Our target was NrdH-redoxin: MSEDHEGVVVHWRPMCPYCMKLRVKLAFTRLRHTRVDIWRDPEAAAFVRSVADGKETVPTVTVAGRALVDPSLRQLRETIEAHAPHLLSRT

We started from this antibody Fv, numbered sequentially along each chain: VH: QVQLVQSGAEVKKPGASVKVSCKASGYTSDLDLINWVRQAPGQGLEWMGWILPPNGYTNYAQKVQGRVTMTADTSTSTAYMDLRSLRSDDTAVYYCARGHFIGDRALMDVWGQGTTVTVSS VL: DIVMTQTPLSLSVTPGQPASISCKSSQSLLTSGGDNLLYWYLQKPGQPPQLLIYKASNRASGVPDRFSGSGSGTDFTLKISRVEAEDVGIYYCMQAITDTLTFGQGTKVEIK

All structures and outcomes here were computed predictions, and none was measured.

The first candidate carried three VL mutations: leucine 30 to isoleucine, serine 32 to lysine and aspartate 99 to phenylalanine. Modeling suggested a large loss of affinity. In the starting design, VL Ser32 hydrogen-bonded to the target's Glu56 and Ile38 backbone, while VL Asp99 rested against target Pro14 and hydrogen-bonded to the Met15 backbone. VL Leu30 only grazed target Trp39. The variant could not be placed reliably, and no single mutation could be blamed.

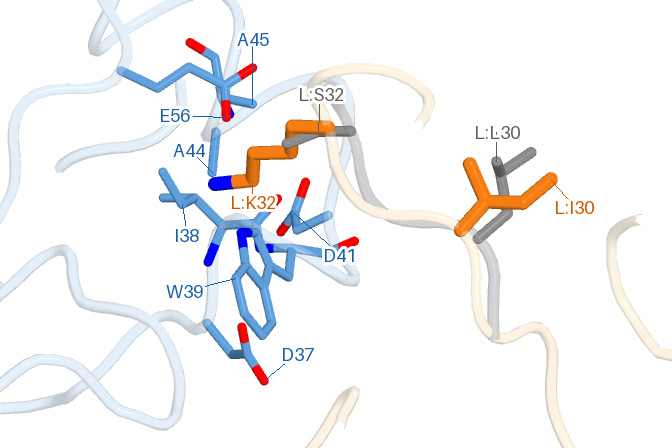
VL serine 32 to lysine and leucine 30 to isoleucine are laid onto the earlier pose, with old side chains gray, new ones orange and target residues, including Ile38, Trp39 and Glu56, blue. Only one of the repeated predictions is pictured each time, with dashes for its possible hydrogen bonds; the text goes by what most predictions agree on, which may be fewer bonds.

On its own, VL aspartate 99 to arginine was a large predicted loss for binding. No dependable pose emerged. Presumably the long, positive side chain could not reproduce the short carboxylate's fit beside target Pro14 or its bond to the Met15 backbone.

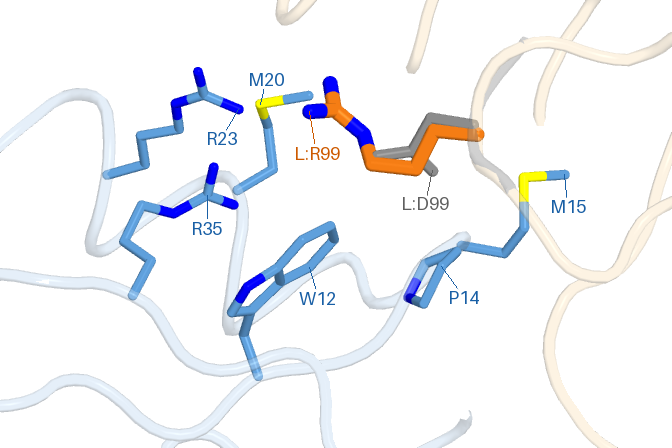
VL aspartate 99 to arginine is laid onto the earlier pose near target Pro14, Met15, Arg23 and Arg35.

By the model's reckoning, the VL serine 32 to arginine candidate was a far weaker binder than the running best, still the starting design. Its position on the target was uncertain, but the spot where serine reached target Ile38 and Glu56 probably had little room for arginine, however attractive the nearby negative charge.

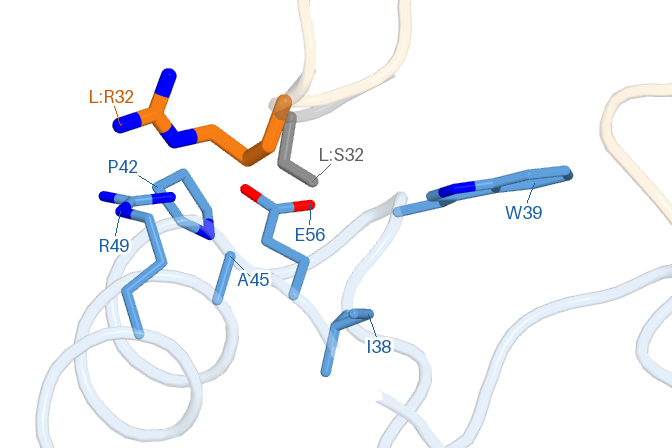
VL serine 32 to arginine is shown with target Ile38, Trp39, Arg49 and Glu56.

From what the model said, VL aspartate 99 to isoleucine likely diminished binding greatly. Again there was no trustworthy pose. Isoleucine was closer to aspartate in size, but its side chain could not hydrogen-bond, which suggested that the polar link to the target's Met15 backbone mattered.

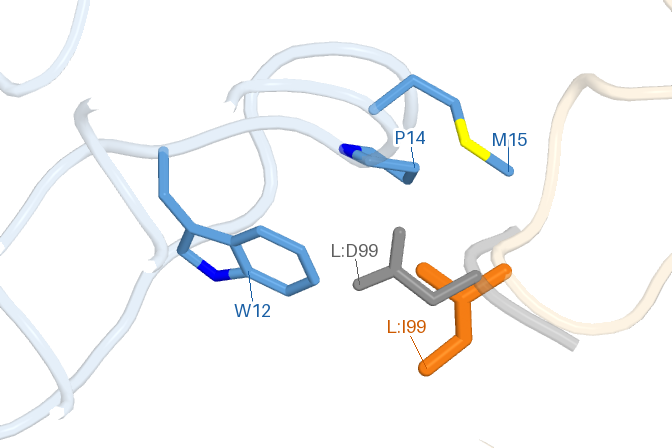
VL aspartate 99 to isoleucine is shown with target Trp12, Pro14 and Met15.

For VH phenylalanine 101 to aspartate, the prediction was a binder likely tighter than the running best. In CDR-H3, the ring had lain against target Met15 and Pro17, whereas the aspartate made no lasting contact. The contacts therefore did not explain the gain. This candidate became the running best.

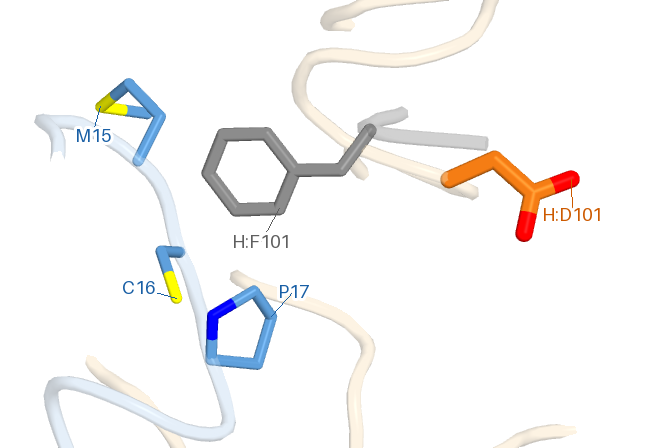
VH phenylalanine 101 to aspartate is shown with target Met15, Cys16 and Pro17.

With VH aspartate 30 to tryptophan, VH leucine 52 to valine and VL serine 32 to arginine, the binder's predicted hold was far weaker. VH Asp30 had formed a salt bridge with target Lys21, VH Leu52 had touched target Pro17 and Met20, and VL Ser32 had bonded to the backbone of target Ile38 and Trp39. The new complex was too uncertain to read. The arginine had already been damaging alone and might have sufficed here.

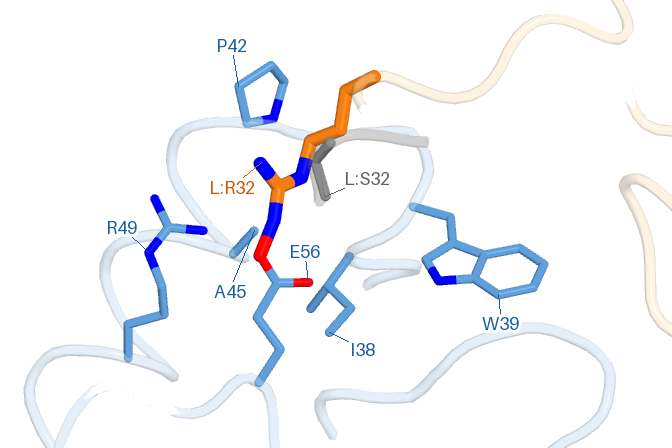
VL serine 32 to arginine is shown among target Ile38, Trp39, Pro42 and Glu56.

Next came VH leucine 33 to tyrosine, VH glycine 103 to tyrosine and VL threonine 98 to phenylalanine. Modeling suggested that the binder lost affinity. VH Tyr33 kept leucine's contact with target Met15 but exchanged Met20 for Pro17. VH Tyr103, like the glycine, only brushed target Arg13, and VL Phe98 leaned on target Arg40, which threonine had scarcely reached. The added rings brought no net benefit, though their separate effects were unresolved.

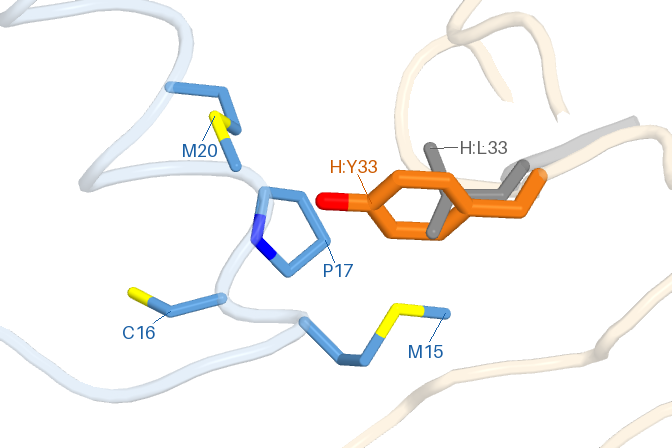
VH leucine 33 to tyrosine is shown with target Met15, Pro17 and Met20.

VH glycine 103 to glutamine was predicted to be about neutral for binding. The faint contact with target Arg13 disappeared, while elsewhere VL Ser32 picked up target Pro42. This CDR-H3 position seemed peripheral, and the mutation was not kept.

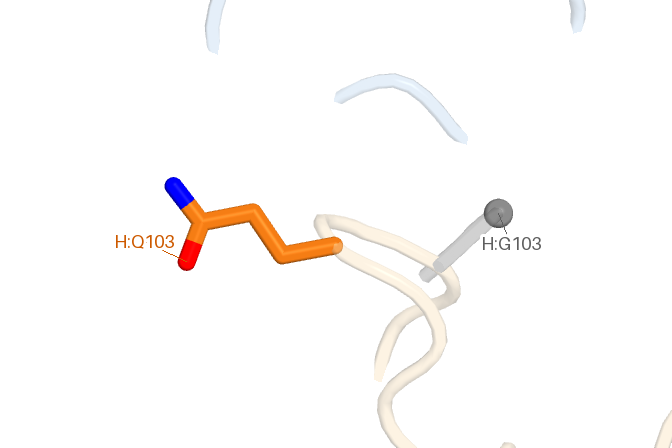
VH glycine 103 to glutamine is shown with the old binder laid onto the new pose and no target residue close enough to draw.

Another candidate combined VH aspartate 101 back to phenylalanine, VL serine 32 to threonine and VL leucine 37 to methionine. By the model's reckoning, it was a stronger binder than the running best. VL Thr32 kept the bond to the target's Ile38 backbone, bonded to Glu56 and nestled against Trp39, Pro42 and Ala45. Threonine plausibly suited this spot by keeping the hydroxyl and adding just a methyl group. VL Met37 lay against target Trp39, as leucine had. VH Phe101 regained target Met15 and Pro17, while VH Leu33 lost its contact with that methionine. All three mutations were carried forward, but none could take the credit alone, particularly since removing the same phenylalanine had earlier helped.

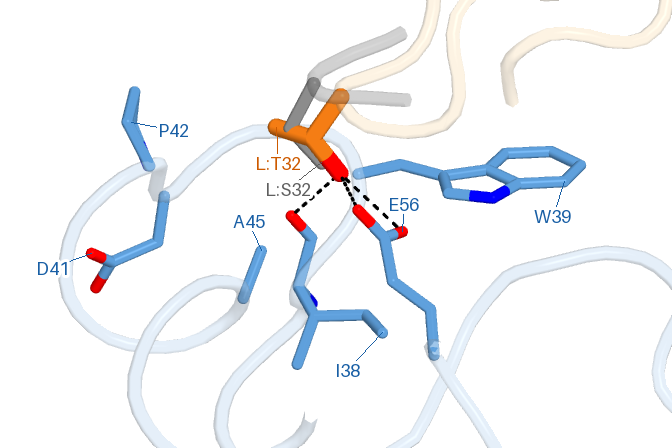
VL serine 32 to threonine is shown with target Ile38, Trp39, Pro42, Ala45 and Glu56.

From what the model said, VH alanine 106 to tyrosine likely enhanced binding. The alanine, in CDR-H3, had made no consistent contact, but tyrosine reached target Met15, and VH Trp50 also settled against it. Covering this hydrophobic side chain with aromatic rings apparently outweighed the contacts lost between VH Leu52 and target Pro17 and between VH Tyr57 and target Arg23. The tyrosine joined the running best.

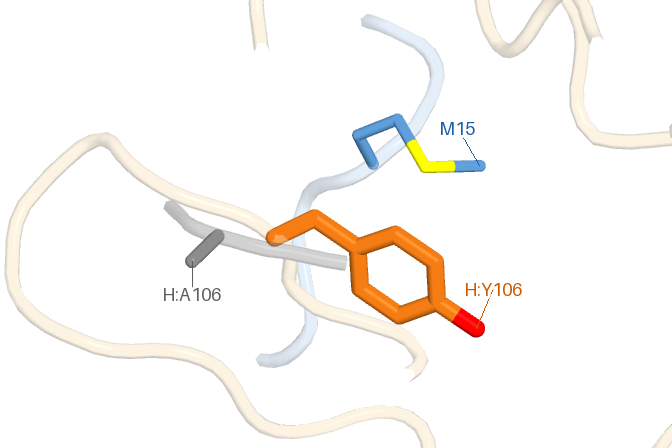
VH alanine 106 to tyrosine is shown with target Met15.

In the candidate with VH tyrosine 57 to valine, VL threonine 32 to phenylalanine and VL glycine 33 to lysine, the modeled hold was much weaker. VH Val57 retained target Val24 but no longer reached Met20. VL Phe32 gave up the bond to target Glu56 and lay against Arg40 and Pro42, with a backbone bond to Trp39. VL Lys33, despite its charge, hardly engaged target Glu56. Elsewhere, VH Trp50 lost target Met15 and VH Asn55 lost target Val24, although VH Leu52 gained target Lys21. The damage may have come from both chains.

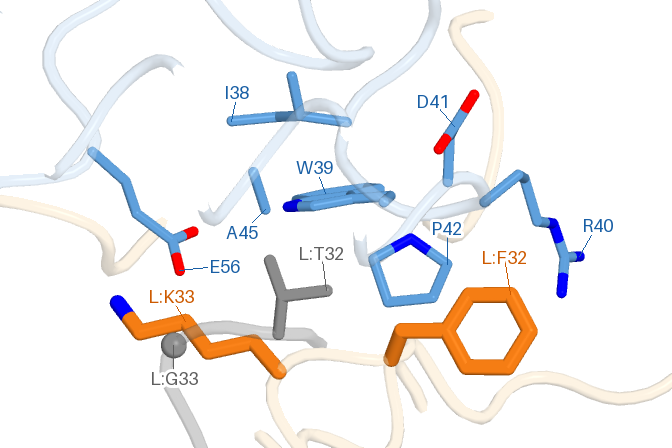
VL threonine 32 to phenylalanine and glycine 33 to lysine are shown with target Trp39, Arg40, Pro42 and Glu56.

For VL glycine 33 to asparagine, the computed outcome was a binder likely on par with the running best. Asparagine rested against target Glu56, which glycine had only skimmed. The extra contact brought no evident advantage, so glycine stayed.

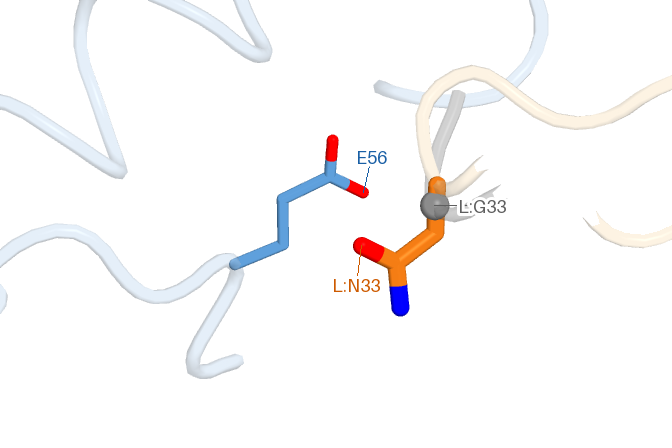
VL glycine 33 to asparagine is shown with target Glu56.

With VH leucine 31 to methionine, VH phenylalanine 101 to tryptophan and VL threonine 32 to tyrosine, the binder's predicted grip was weaker. Both VH positions kept their partners and gained more: Met31 added target Lys21 to Pro17 and Tyr18, and Trp101 added target Arg13, Trp39 and a bond to the Met15 backbone. VL Tyr32, however, lost the bond to target Glu56 and lay along Arg40, Asp41 and Pro42. Among other shifts, VH Trp50 lost target Met15 and VL Ile97 lost target Trp39. A ring at VL position 32 was again a suspect, though it was never tested alone.

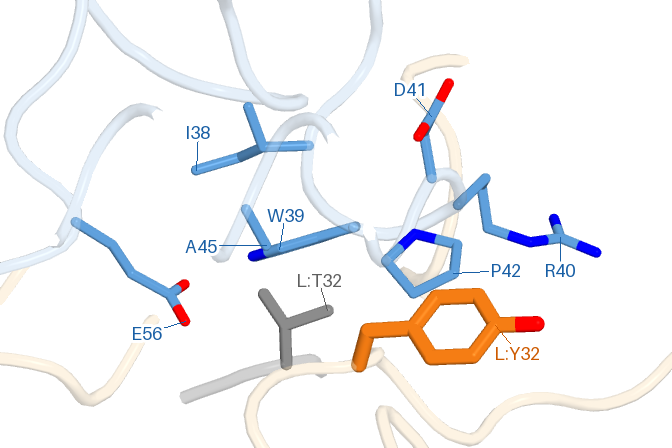
VL threonine 32 to tyrosine is shown with target Trp39, Arg40, Asp41, Pro42 and Glu56.

Modeling suggested that, upon mutation of VL alanine 60 to phenylalanine, the binder roughly retained its affinity. Neither side chain made a persistent target contact from this CDR-L2 position, and the running best stood.

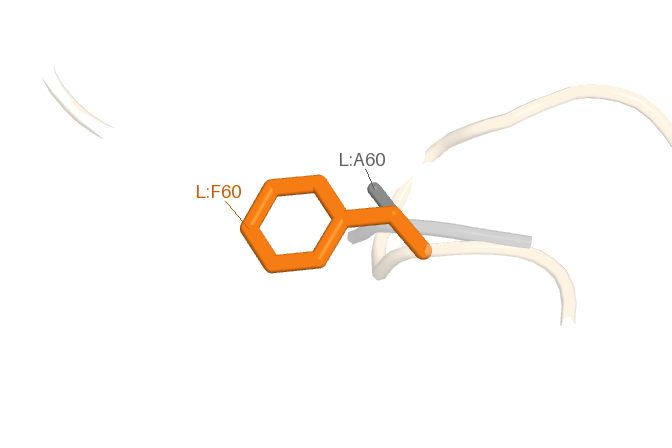
VL alanine 60 to phenylalanine is shown with no target residue near enough to draw.

VL threonine 98 to glutamate was essentially binding-neutral in the prediction. Threonine had lightly touched target Pro14 and Met15, whereas glutamate formed a salt bridge with target Arg40. The cost of drawing those charges out of water may have offset their attraction. The mutation was not retained.

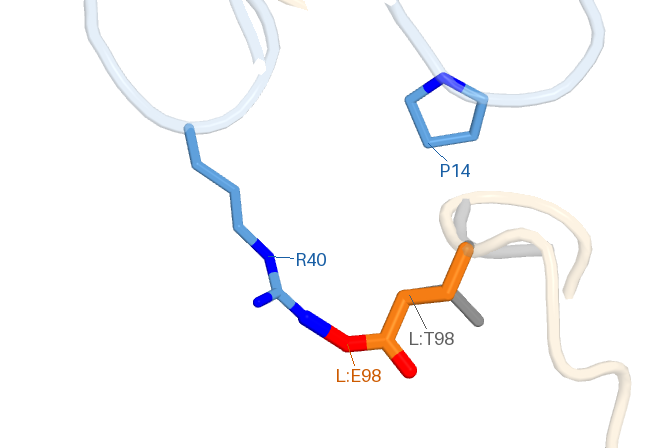
VL threonine 98 to glutamate is shown with target Pro14 and Arg40.

By the model's reckoning, the VL isoleucine 97 to methionine candidate was about as good a binder as the running best. Both residues sat against target Trp39, so either hydrophobic side chain seemed adequate at this CDR-L3 position. Isoleucine remained.

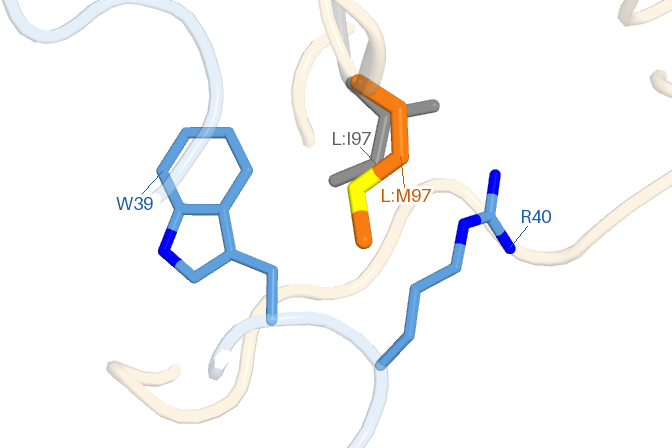
VL isoleucine 97 to methionine is shown with target Trp39 and Arg40.

From what the model said, combining VH tyrosine 57 to phenylalanine, VL threonine 31 to tyrosine and VL glycine 33 to serine likely diminished binding severely. VH Phe57 kept target Met20 and Val24 and added Arg23. VL Tyr31 still met target Trp39, and VL Ser33 stayed at the fringe of target Glu56. These similar contacts did not account for so large a drop.

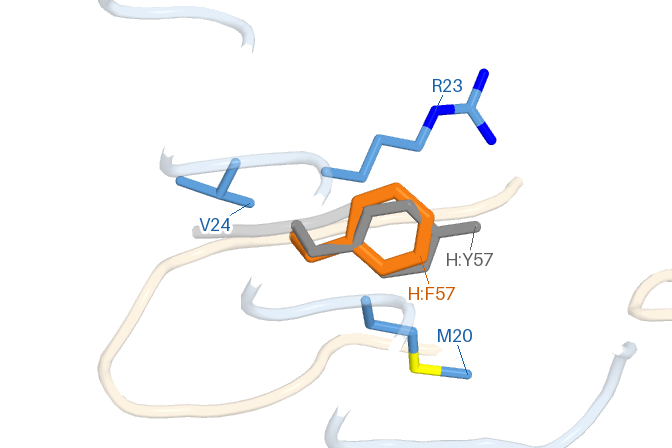
VH tyrosine 57 to phenylalanine is shown with target Met20, Arg23 and Val24.

The best design overall carried VH Tyr106, VL Thr32 and VL Met37, and it was predicted to bind far better than the start, with a confidently modeled interface: VH: QVQLVQSGAEVKKPGASVKVSCKASGYTSDLDLINWVRQAPGQGLEWMGWILPPNGYTNYAQKVQGRVTMTADTSTSTAYMDLRSLRSDDTAVYYCARGHFIGDRYLMDVWGQGTTVTVSS VL: DIVMTQTPLSLSVTPGQPASISCKSSQSLLTTGGDNMLYWYLQKPGQPPQLLIYKASNRASGVPDRFSGSGSGTDFTLKISRVEAEDVGIYYCMQAITDTLTFGQGTKVEIK

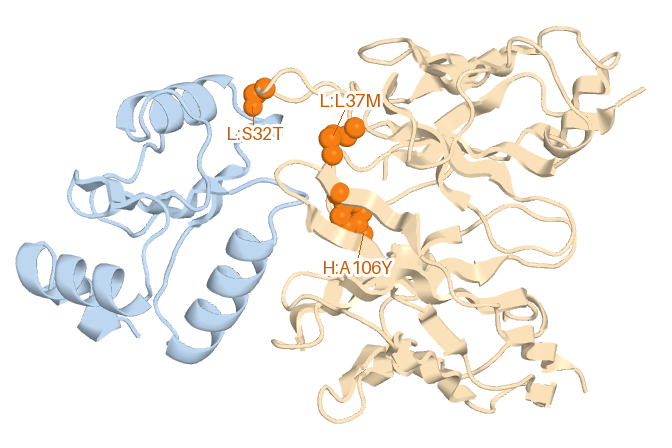
The whole final complex is shown with the target pale blue, the binder pale orange and the side chains that differ from the start as orange spheres.

So what did this target want from a binder? The predictions favored hydrophobic and aromatic cover for its Met15 loop and the adjoining helix. VH Trp50, Phe101 and Tyr106 surrounded target Met15, while VH Leu31, Leu33, Leu52 and Tyr57 covered target Pro17, Tyr18, Met20 and Val24. The clearest case was tyrosine at VH 106. The need for a ring at VH 101 remained doubtful, since aspartate did better in the only direct comparison.

On VL, the predictions favored modest side chains around target Trp39, namely Thr31, Met37 and Ile97, together with two polar anchors. One was a small hydroxyl-bearing residue at VL 32, threonine in the best design, within reach of target Glu56. The other was aspartate at VL 99, bonded to the target's Met15 backbone. They argued against replacing that aspartate with a positive or hydrophobic residue, and every candidate with a long or aromatic side chain at VL 32 fared worse. Extra contacts at the edge, even a salt bridge, brought no predicted gain.